Student: What surface does this 79-residue minibinder cover? Its target is pyruvate formate lyase activating enzyme from Promicromonosporaceae.

Target: MPTRQSPPLRLAGFVPFSPVDRPGRLVATAFTQGCPWRCTYCHNPSLQEVRRPPGATWQEVLDHLGRRRGLLDGLVVSGGEPTLQPGLPDACRDVHDLGLEVGLHTGGAWPDRLARVLPHVDWVALDIKAPPRRYARVTGAGPSGAAAWRSLGLVLASGVDHEVRTTVDPTVHSREDVLAIGAWLTGAGVERWVLQEARPDGADPLWARRLRGRRLADVLRDDDLPGVERRVA

Starting binder: MSEEEKLALRQLRFWRENAAGKSLEEQKKIMKEKFSREELQSLVNLDSDSVQKVIEADDGEDNEDNFFRLFFLVIRILR

The predicted pose of the binder on its target:
């Protein structure tokens, strides 16, 4: 039995059944509290604060998973930024002890922490939000680009099953920015890249007004990036 | 700078002078002929502070972009 060396995950909440948080799987999704970044399009700004009281306990999630082992394929850990939480490796092991899979949603803000977690996860969705030099415009954090792009390299080197996702925000991304991300990802050898549409629901109201109803089609032409999946709400 | 950081800087300078701009297969050949697999693995193993030190020590233009171009090339070689 592994010895728990860290506190349980701090959770804002969880969704007991999700068909969308890991494509091709039915999972529960746990949302960790806290994120180092302040992304413009963030759908859950309340998850950014580190010191909010928890909305669920880790034991509640484990109890749910145990009762649903015949239905759920596993857990996805998402939220703010799960790698903020020192308890993440122990949480992954707890889920594996139930015979279930672990997926991770991450922005890659802490590549050294991500490297230590990758042996414990079965799948990763990594957000790549901008070309390396243009990252702070999206995240509000000065050195975020090097962190995220190094995190991509660590995911690729690990061999873990993954997808790379980019939320396209018309208030900060030009067409040229998105095409540049694509060129970088092709050069890195990424085969599964998904474009997501930034939507106003749940986001900061001032940002939602600046969006002015713009859609992914206002940034990219239909024939841009052939073969890249577009996930429109 | 640590020995691993100095090696990474040598790899970056060598890549820029000899491999950058060539086809992917030619770049892989050039780097594999000059550096052992262990030396290439050392680049991938740098921690975040070391990566930043190497980027800052490079006196070329676009040094961050060039570091990551080399970084992803090396990952392709090692995979």
């Amino acid at each position: 039995m592994p010895t728990r060396q860290s506190p349980p995950l701090r959770l804002a909440g969880f969704v007991p059944f999700s068909p969308v948080d890991r494509p091709g799987r039915l999972v529960a999704t746990a949302f960790t509290q806290g994120c180092p970044w302040r992304c413009t399009y963030c759908h859950n700004p309340s998850l950014q604060e580190v010191r909010r009281p928890p909305g669920a306990t880790w034991q509640e999630v484990l109890d749910h998973l145990g009762r649903r082992r015949g239905l759920l394929d596993g857990l996805v850990v998402s939220g703010g930024e799960p790698t903020l939480q020192p308890g993440l490796p122990d949480a992954c092991r707890d889920v594996h002890d139930l015979g279930l899979e672990v997926g991770l949603h991450t922005g890659g803000a802490w590549p050294d922490r991500l490297a230590r977690v990758l042996p414990h996860v079965d799948w990763v969705a990594l957000d790549i939000k901008a070309p390396p030099r243009r990252y702070a415009r999206v995240t509000g954090a000065g050195p975020s680009g090097a962190a995220a792009w190094r995190s991509l390299g660590l995911v690729l080197a690990s061999g873990v099953d993954h997808e790379v996702r980019t939320t396209v925000d018309p208030t900060v991304h030009s067409r040229e920015d998105v095409l540049a991300i694509g060129a970088w990802l092709t050069g890195a050898g990424v085969e599964r890249w998904v474009l997501q549409e930034a939507r106003p629901d749940g986001a900061d109201p001032l940002w939602a007004r600046r969006l002015r109803g713009r859609r992914l089609a206002d940034v990219l032409r239909d024939d841009d990036l052939p073969g890249v999946e577009r996930r429109v709400a | 700078m640590s020995e691993e950081e100095k090696l990474a800087l040598r790899q970056l300078r060598f890549w820029r002078e000899n491999a950058a701009g060539k086809s992917l297969e030619e770049q892989k050949k050039i780097m594999k002929e000059k550096f052992s697999r262990e030396e290439l693995q050392s680049l991938v193993n740098l921690d975040s502070d070391s990566v930043q030190k190497v980027i800052e020590a490079d006196d070329g233009e676009d040094n961050e972009d060039n570091f990551f171009r080399l970084f992803f090339l090396v990952i392709r070689i090692l995979r």

Tutor: A mostly helical patch. The binder's fifth helix lies along the target's Ala146 to Ala157 and against Trp184, with the target's Asp112 and Arg133 at the edges. Every structure and binding outcome here is computed, not measured. Each mutant is compared with the baseline, the best design so far.

Student: Does p.Asp47Met/p.Arg76Tyr/p.Arg79Tyr in the binder raise, lower or preserve binding?

Tutor: It lowers predicted binding sharply, leaving no reliable docked arrangement. Binder Asp47 and Arg79 only graze the target, whereas Arg76 hydrogen-bonds to the backbone of target Thr186 and Gly187. Tyrosine may be unable to replace those bonds, but the three substitutions cannot be separated.

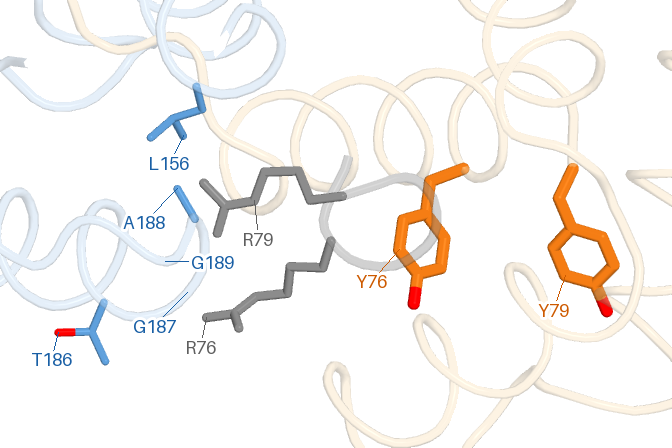
Substitutions p.Arg76Tyr/p.Arg79Tyr, overlaid on the baseline pose near target Thr186 to Gly189, with old side chains gray, new ones orange and target residues blue. Each close-up shows one of several predicted models, with close polar atoms joined by dashes; the text counts only contacts that most of the models share.

Student: Should I expect p.Phe72Asp to leave binding intact, or change it?

Tutor: Expect a change, much for the worse, with no dependable pose. Binder Phe72 sits among the target's Trp149, Leu152, Gly153, Leu156 and Ala188. A small, charged aspartate probably leaves this nonpolar hollow unfilled and is costly to strip of water.

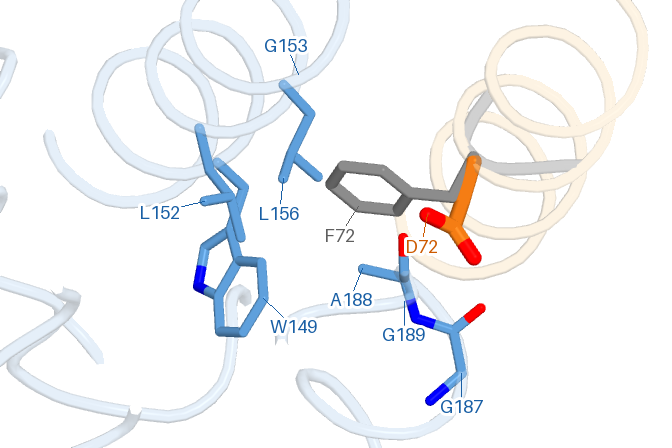
Substitution p.Phe72Asp, overlaid on the baseline pose beside target Trp149, Leu152 and Leu156.

Student: Does p.Leu46Ile/p.Phe68Ser/p.Phe71Asn leave binding unchanged?

Tutor: No, predicted binding falls steeply and the placement becomes uncertain. In the baseline, binder Leu46 bonds to target Arg150 through its backbone. Phe68 covers target Ala146, Trp149, Arg150 and Trp184, and Phe71 covers target Arg150 and Gly153. Trading both rings for small polar groups plausibly removes too much packing.

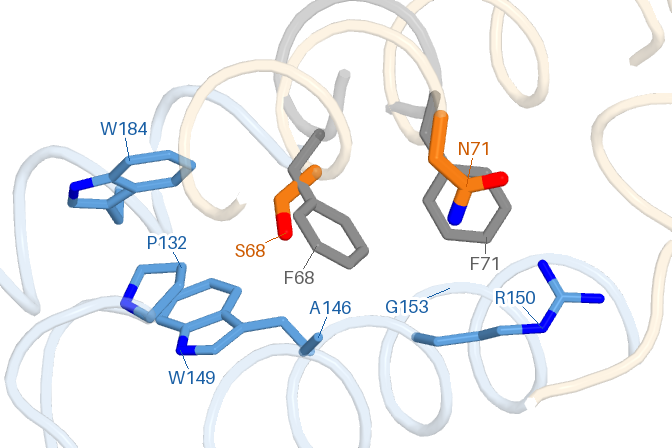
Substitutions p.Phe68Ser/p.Phe71Asn near target Trp149, Arg150, Gly153 and Trp184.

Student: Should I expect p.Phe71Trp to boost binding?

Tutor: No, expect a large decline, without a trustworthy pose. Binder Phe71 lies against target Arg150 and Gly153. Glycine lets a ring approach the helix closely, and the bulkier indole may not fit there.

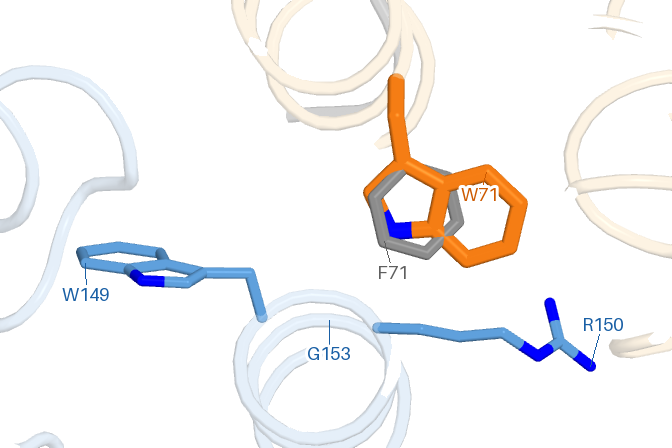
Substitution p.Phe71Trp beside target Trp149, Arg150 and Gly153.

Student: Does p.Ile75Gln raise, lower or preserve binding?

Tutor: It roughly preserves predicted binding, so the baseline stays. Binder Ile75 touches target Gly153 and Ala157. Glutamine gives up Ala157 but hydrogen-bonds to the Gly153 backbone. Elsewhere, the binder's Phe71 and Phe72 lose some packing while its Glu64 and Asp65 gain backbone partners, so the changes may cancel.

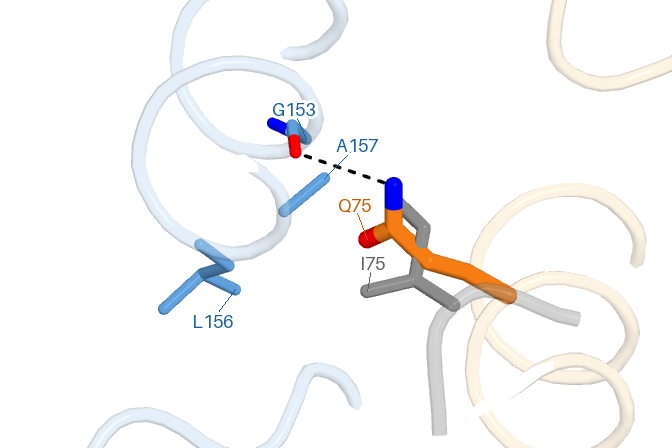
Substitution p.Ile75Gln near target Gly153, Leu156 and Ala157.

Student: Would p.Asp47Ile/p.Ser48Thr/p.Phe72Asp leave binding intact, or change it?

Tutor: The prediction is far worse, with no convincing pose. Binder Ser48 normally hydrogen-bonds to target Asp112 and Arg150. But aspartate at binder position 72 is already damaging alone, so this says little about the other two substitutions.

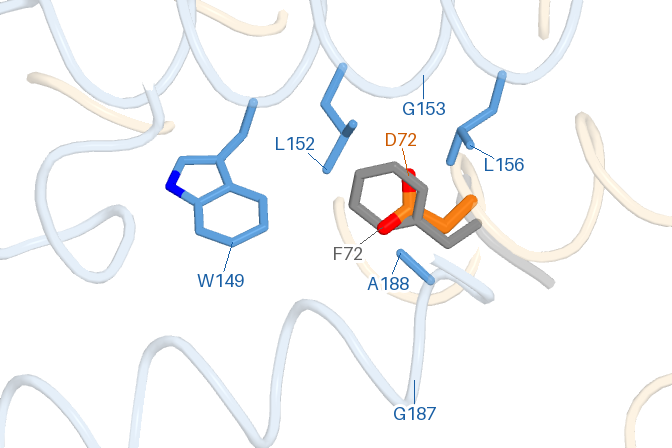
Substitution p.Phe72Asp from this mutant, overlaid on the baseline pose near target Trp149, Leu152 and Leu156.

Student: Does p.Phe68Leu leave binding unchanged?

Tutor: No, predicted binding rises greatly, and this becomes the baseline. Leucine keeps the ring's contacts with target Trp149, Arg150 and Trp184, and exchanges Ala146 for Pro132. Binder Val51 now reaches target Arg150, and binder Phe71 reaches target Leu154. A smaller, still nonpolar side chain seems to let the surfaces settle together better.

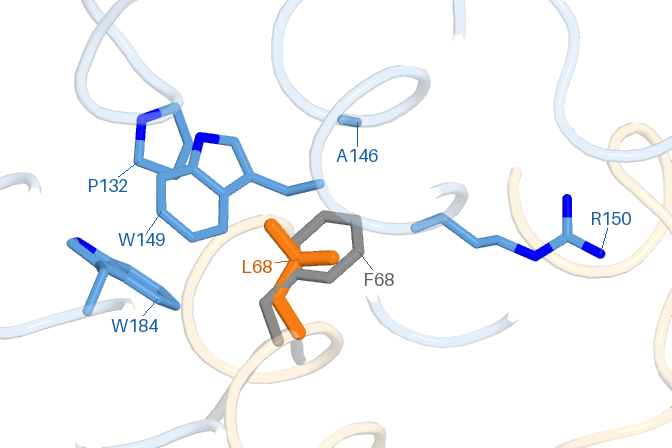
Substitution p.Phe68Leu among target Pro132, Ala146, Trp149, Arg150 and Trp184.

Student: Should I expect p.Ser48Asp to boost binding?

Tutor: No, expect about the same, so serine stays. At the start of the binder's fourth helix, aspartate turns serine's hydrogen bond with target Arg150 into a salt bridge and packs against target Pro111 and Asp112. It also brings a negative charge near Asp112, which may offset the gain.

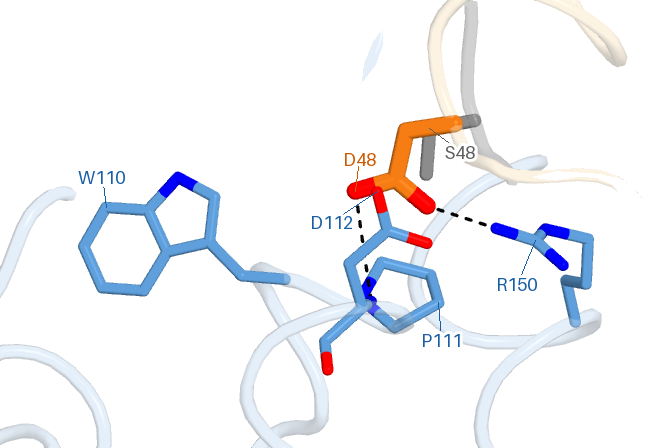
Substitution p.Ser48Asp beside target Pro111, Asp112 and Arg150.

Student: Does p.Glu64Val/p.Asp65Val/p.Leu68Val raise, lower or preserve binding?

Tutor: It lowers predicted binding substantially. Binder Val64 adds contact with target Pro132, but Val65 cannot keep the salt bridge to target Arg133, and the shorter Val68 misses target Arg150. Binder Ser48 also loses its bonds to target Asp112. Valine's poor fit in helices could contribute, though no single substitution can be blamed.

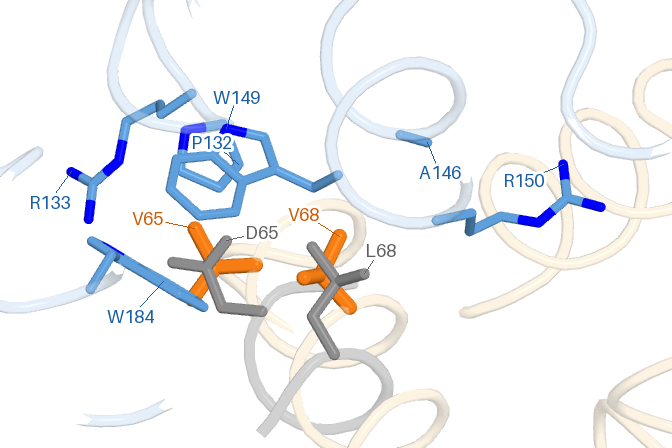
Substitutions p.Asp65Val/p.Leu68Val near target Arg133, Trp149, Arg150 and Trp184.

Student: Should I expect p.Asp62Glu to leave binding intact, or change it?

Tutor: Expect it to stay essentially intact. Binder Asp62, in a loop, forms a salt bridge with target Arg133, which glutamate only brushes. That bridge seems dispensable, perhaps because binder Asp65 pairs with the same arginine.

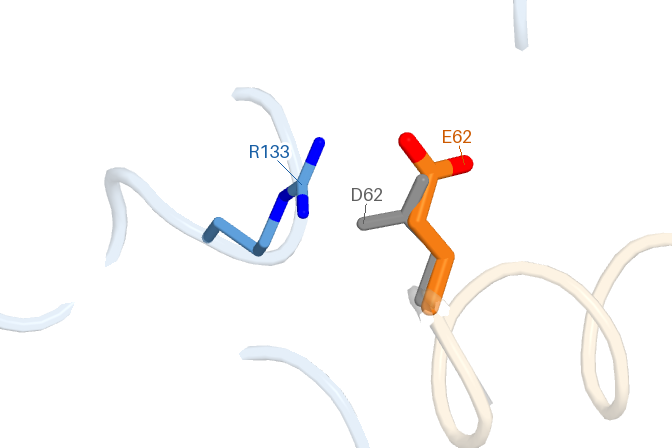
Substitution p.Asp62Glu near target Arg133.

Student: Does p.Arg69Ile/p.Phe71His/p.Arg79Glu leave binding unchanged?

Tutor: No, predicted binding drops a long way. Binder Ile69 still rests on target Trp184, but His71 retains only target Gly153, losing Arg150 and Leu154. Binder Glu79 loses arginine's faint contact with target Leu156. Thinner packing may matter, as may removing two positive charges; this mutant cannot tell us which.

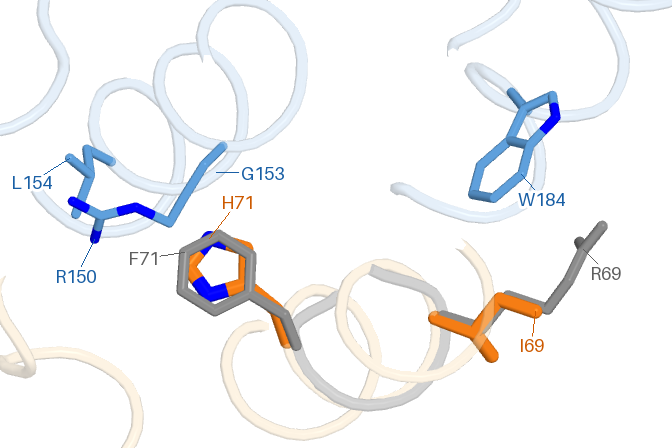
Substitutions p.Arg69Ile/p.Phe71His near target Arg150, Gly153, Leu154 and Trp184.

Student: Should I expect p.Val44Leu/p.Glu64Asn/p.Arg69Glu to boost binding?

Tutor: No, expect little change. Binder position 44 hardly meets the target with either residue. Binder Asn64 keeps the contact with target Ala146, and Glu69 the one with target Trp184. The latter survives a charge reversal, suggesting it depends on the side chain's carbon stem.

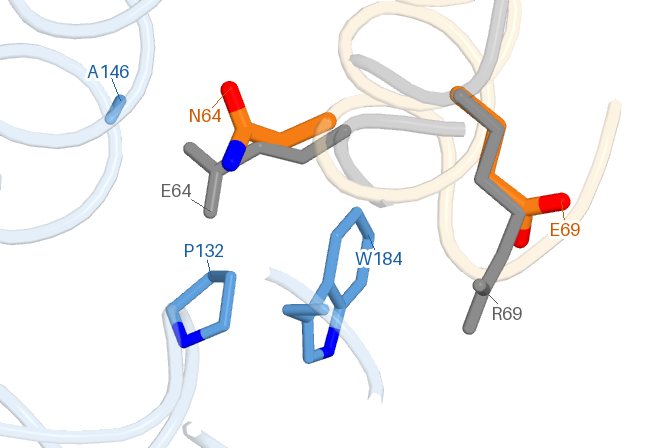
Substitutions p.Glu64Asn/p.Arg69Glu near target Pro132, Ala146 and Trp184.

Student: Does p.Ser48Asp/p.Glu64Met/p.Asp65Glu raise, lower or preserve binding?

Tutor: It raises predicted binding, and all three carry into the new baseline. Binder Asp48 again pairs with target Arg150. Met64 spreads from target Ala146 onto Pro132, both suited to a nonpolar partner, while Glu65 keeps the salt bridge to target Arg133 and the packing on Trp184. Since Asp48 alone makes little difference, the gain probably involves positions 64 or 65, or the combination.

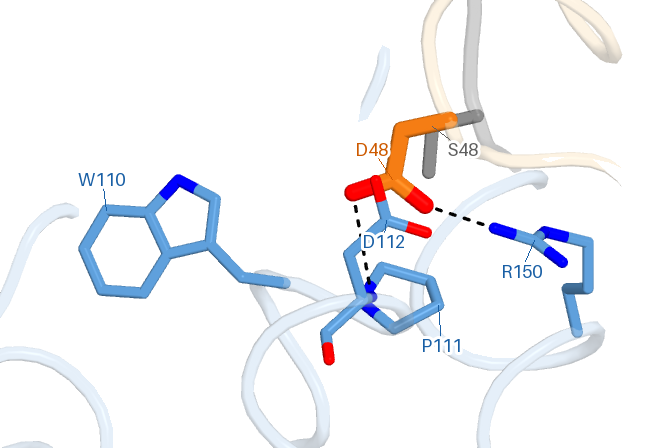
Substitution p.Ser48Asp from this mutant, beside target Pro111, Asp112 and Arg150.

Student: Would p.Asp47Thr leave binding intact, or change it?

Tutor: It is predicted to leave it about intact. Binder Asp47 sits near the like charge of target Asp112. Threonine removes that repulsion but only skims target Asp112 and Arg150. Water may already screen the charges at this loop.

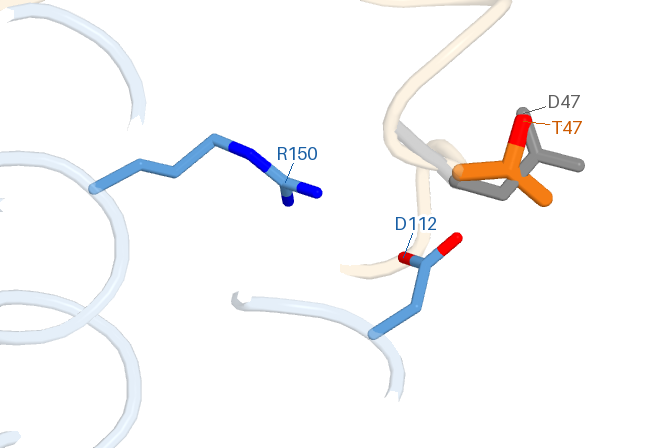
Substitution p.Asp47Thr near target Asp112 and Arg150.

Student: Does p.Phe72Trp leave binding unchanged?

Tutor: No, predicted binding goes down markedly. Binder Trp72 hydrogen-bonds to the backbone of target Trp149 and reaches Trp184, but gives up phenylalanine's contacts with target Gly153 and Leu156. Binder Arg76 also loses its bond to the target's Thr186 backbone. The larger ring seems to sit differently in the hollow, at a cost the new bond does not repay.

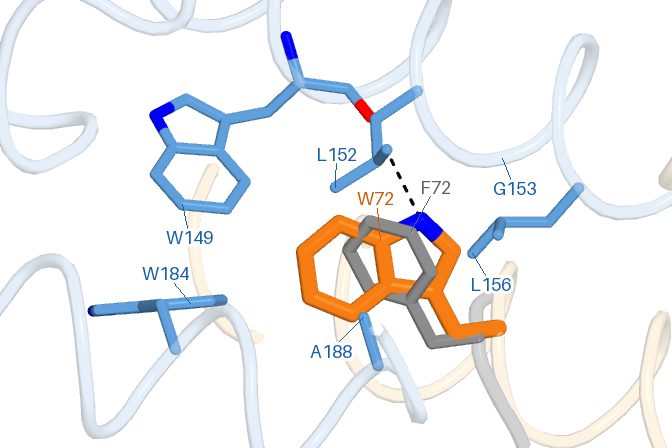
Substitution p.Phe72Trp among target Trp149, Leu152, Gly153, Leu156 and Trp184.

Student: Should I expect p.Asp47Ser/p.Asp48Ser/p.Leu68Phe to boost binding?

Tutor: No, expect a heavy decline. Binder Ser47 makes little contact, and Ser48 reduces the salt bridge with target Arg150 to a hydrogen bond. Phe68 shifts from target Pro132 back to Ala146, and binder Phe71 loses target Leu154. The single substitutions point to the restored phenylalanine as the likeliest cause, though it is not isolated here.

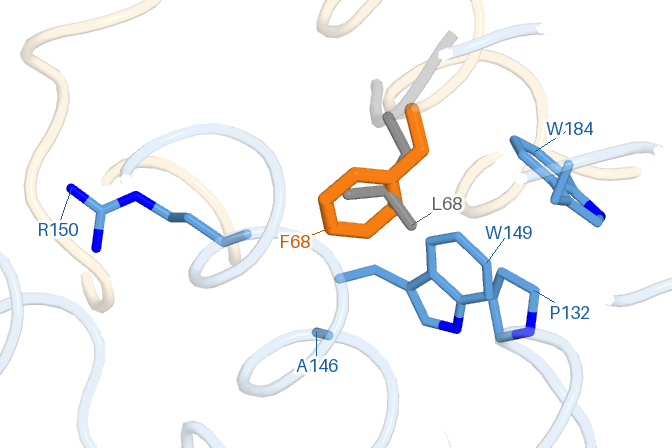
Substitution p.Leu68Phe from this mutant, among target Pro132, Ala146, Trp149, Arg150 and Trp184.

Student: Does p.Leu68Glu raise, lower or preserve binding?

Tutor: It lowers predicted binding severely, with no credible pose. Binder Leu68 is enclosed by target Pro132, Trp149, Arg150 and Trp184. Despite the nearby arginine, a carboxylate probably pays too much for burial among those nonpolar rings.

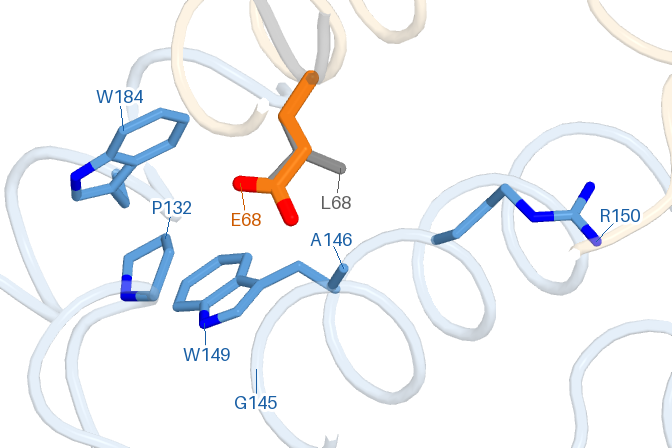
Substitution p.Leu68Glu, overlaid on the baseline pose among target Pro132, Trp149, Arg150 and Trp184.

Student: Should I expect p.Phe71His to leave binding intact, or change it?

Tutor: Expect it to stay roughly intact, so phenylalanine remains. Histidine loses target Leu154 but still covers Arg150 and Gly153, and hydrogen-bonds to the Arg150 backbone. Binder Phe72 also gains target Trp184. A compact ring seems sufficient, so the earlier decline with histidine may reflect its companion substitutions or the different baseline.

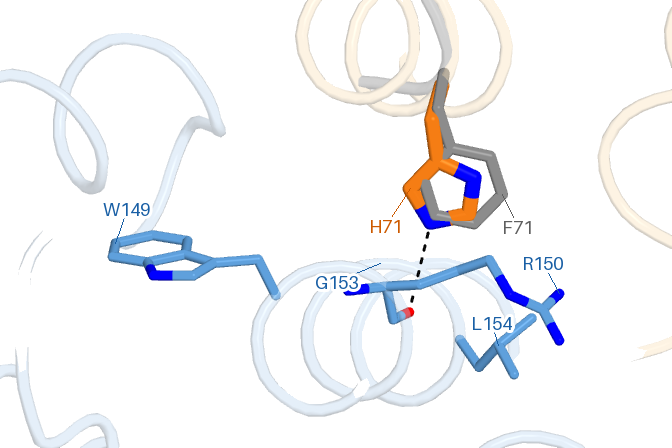
Substitution p.Phe71His beside target Arg150, Gly153 and Leu154.

Student: Which design comes out best?

Tutor: The one carrying p.Ser48Asp/p.Glu64Met/p.Asp65Glu/p.Phe68Leu, predicted to bind far better than the start, with a confidently modelled interface.

Final binder: MSEEEKLALRQLRFWRENAAGKSLEEQKKIMKEKFSREELQSLVNLDDDSVQKVIEADDGEDNMENFLRLFFLVIRILR

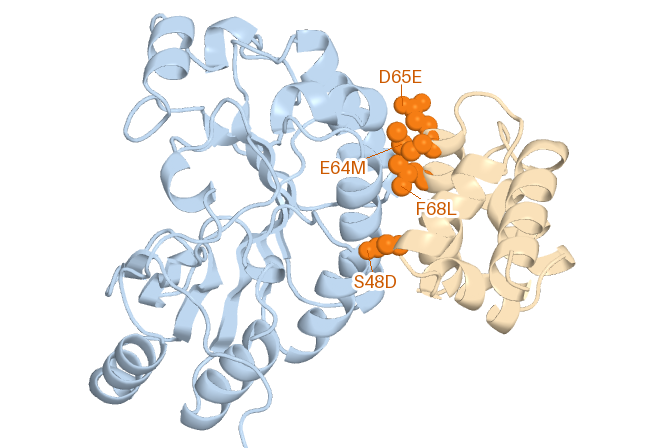
The final complex, with the target pale blue, the binder pale orange and side chains differing from the start as orange spheres.

Student: What does this target want from a binder?

Tutor: The predictions favor a closely fitted nonpolar core on the binder's fifth helix: leucine at 68 between target Trp149 and Trp184, phenylalanine at 72 in the hollow by target Leu152 and Leu156, and phenylalanine or histidine at 71 over target Gly153.

Around it, they favor binder Met64, Glu65 and Asp48 as a set, facing target Pro132, Arg133 and Arg150 respectively. Binder Arg76 is worth keeping for its backbone bonds, though it is never changed alone. Binder positions 47, 62 and 75 tolerate at least some variation.

They disfavor acidic side chains at 68 or 72, phenylalanine in place of leucine at 68, and tryptophan at 71 or 72. In this core, fit appears to count for more than bulk.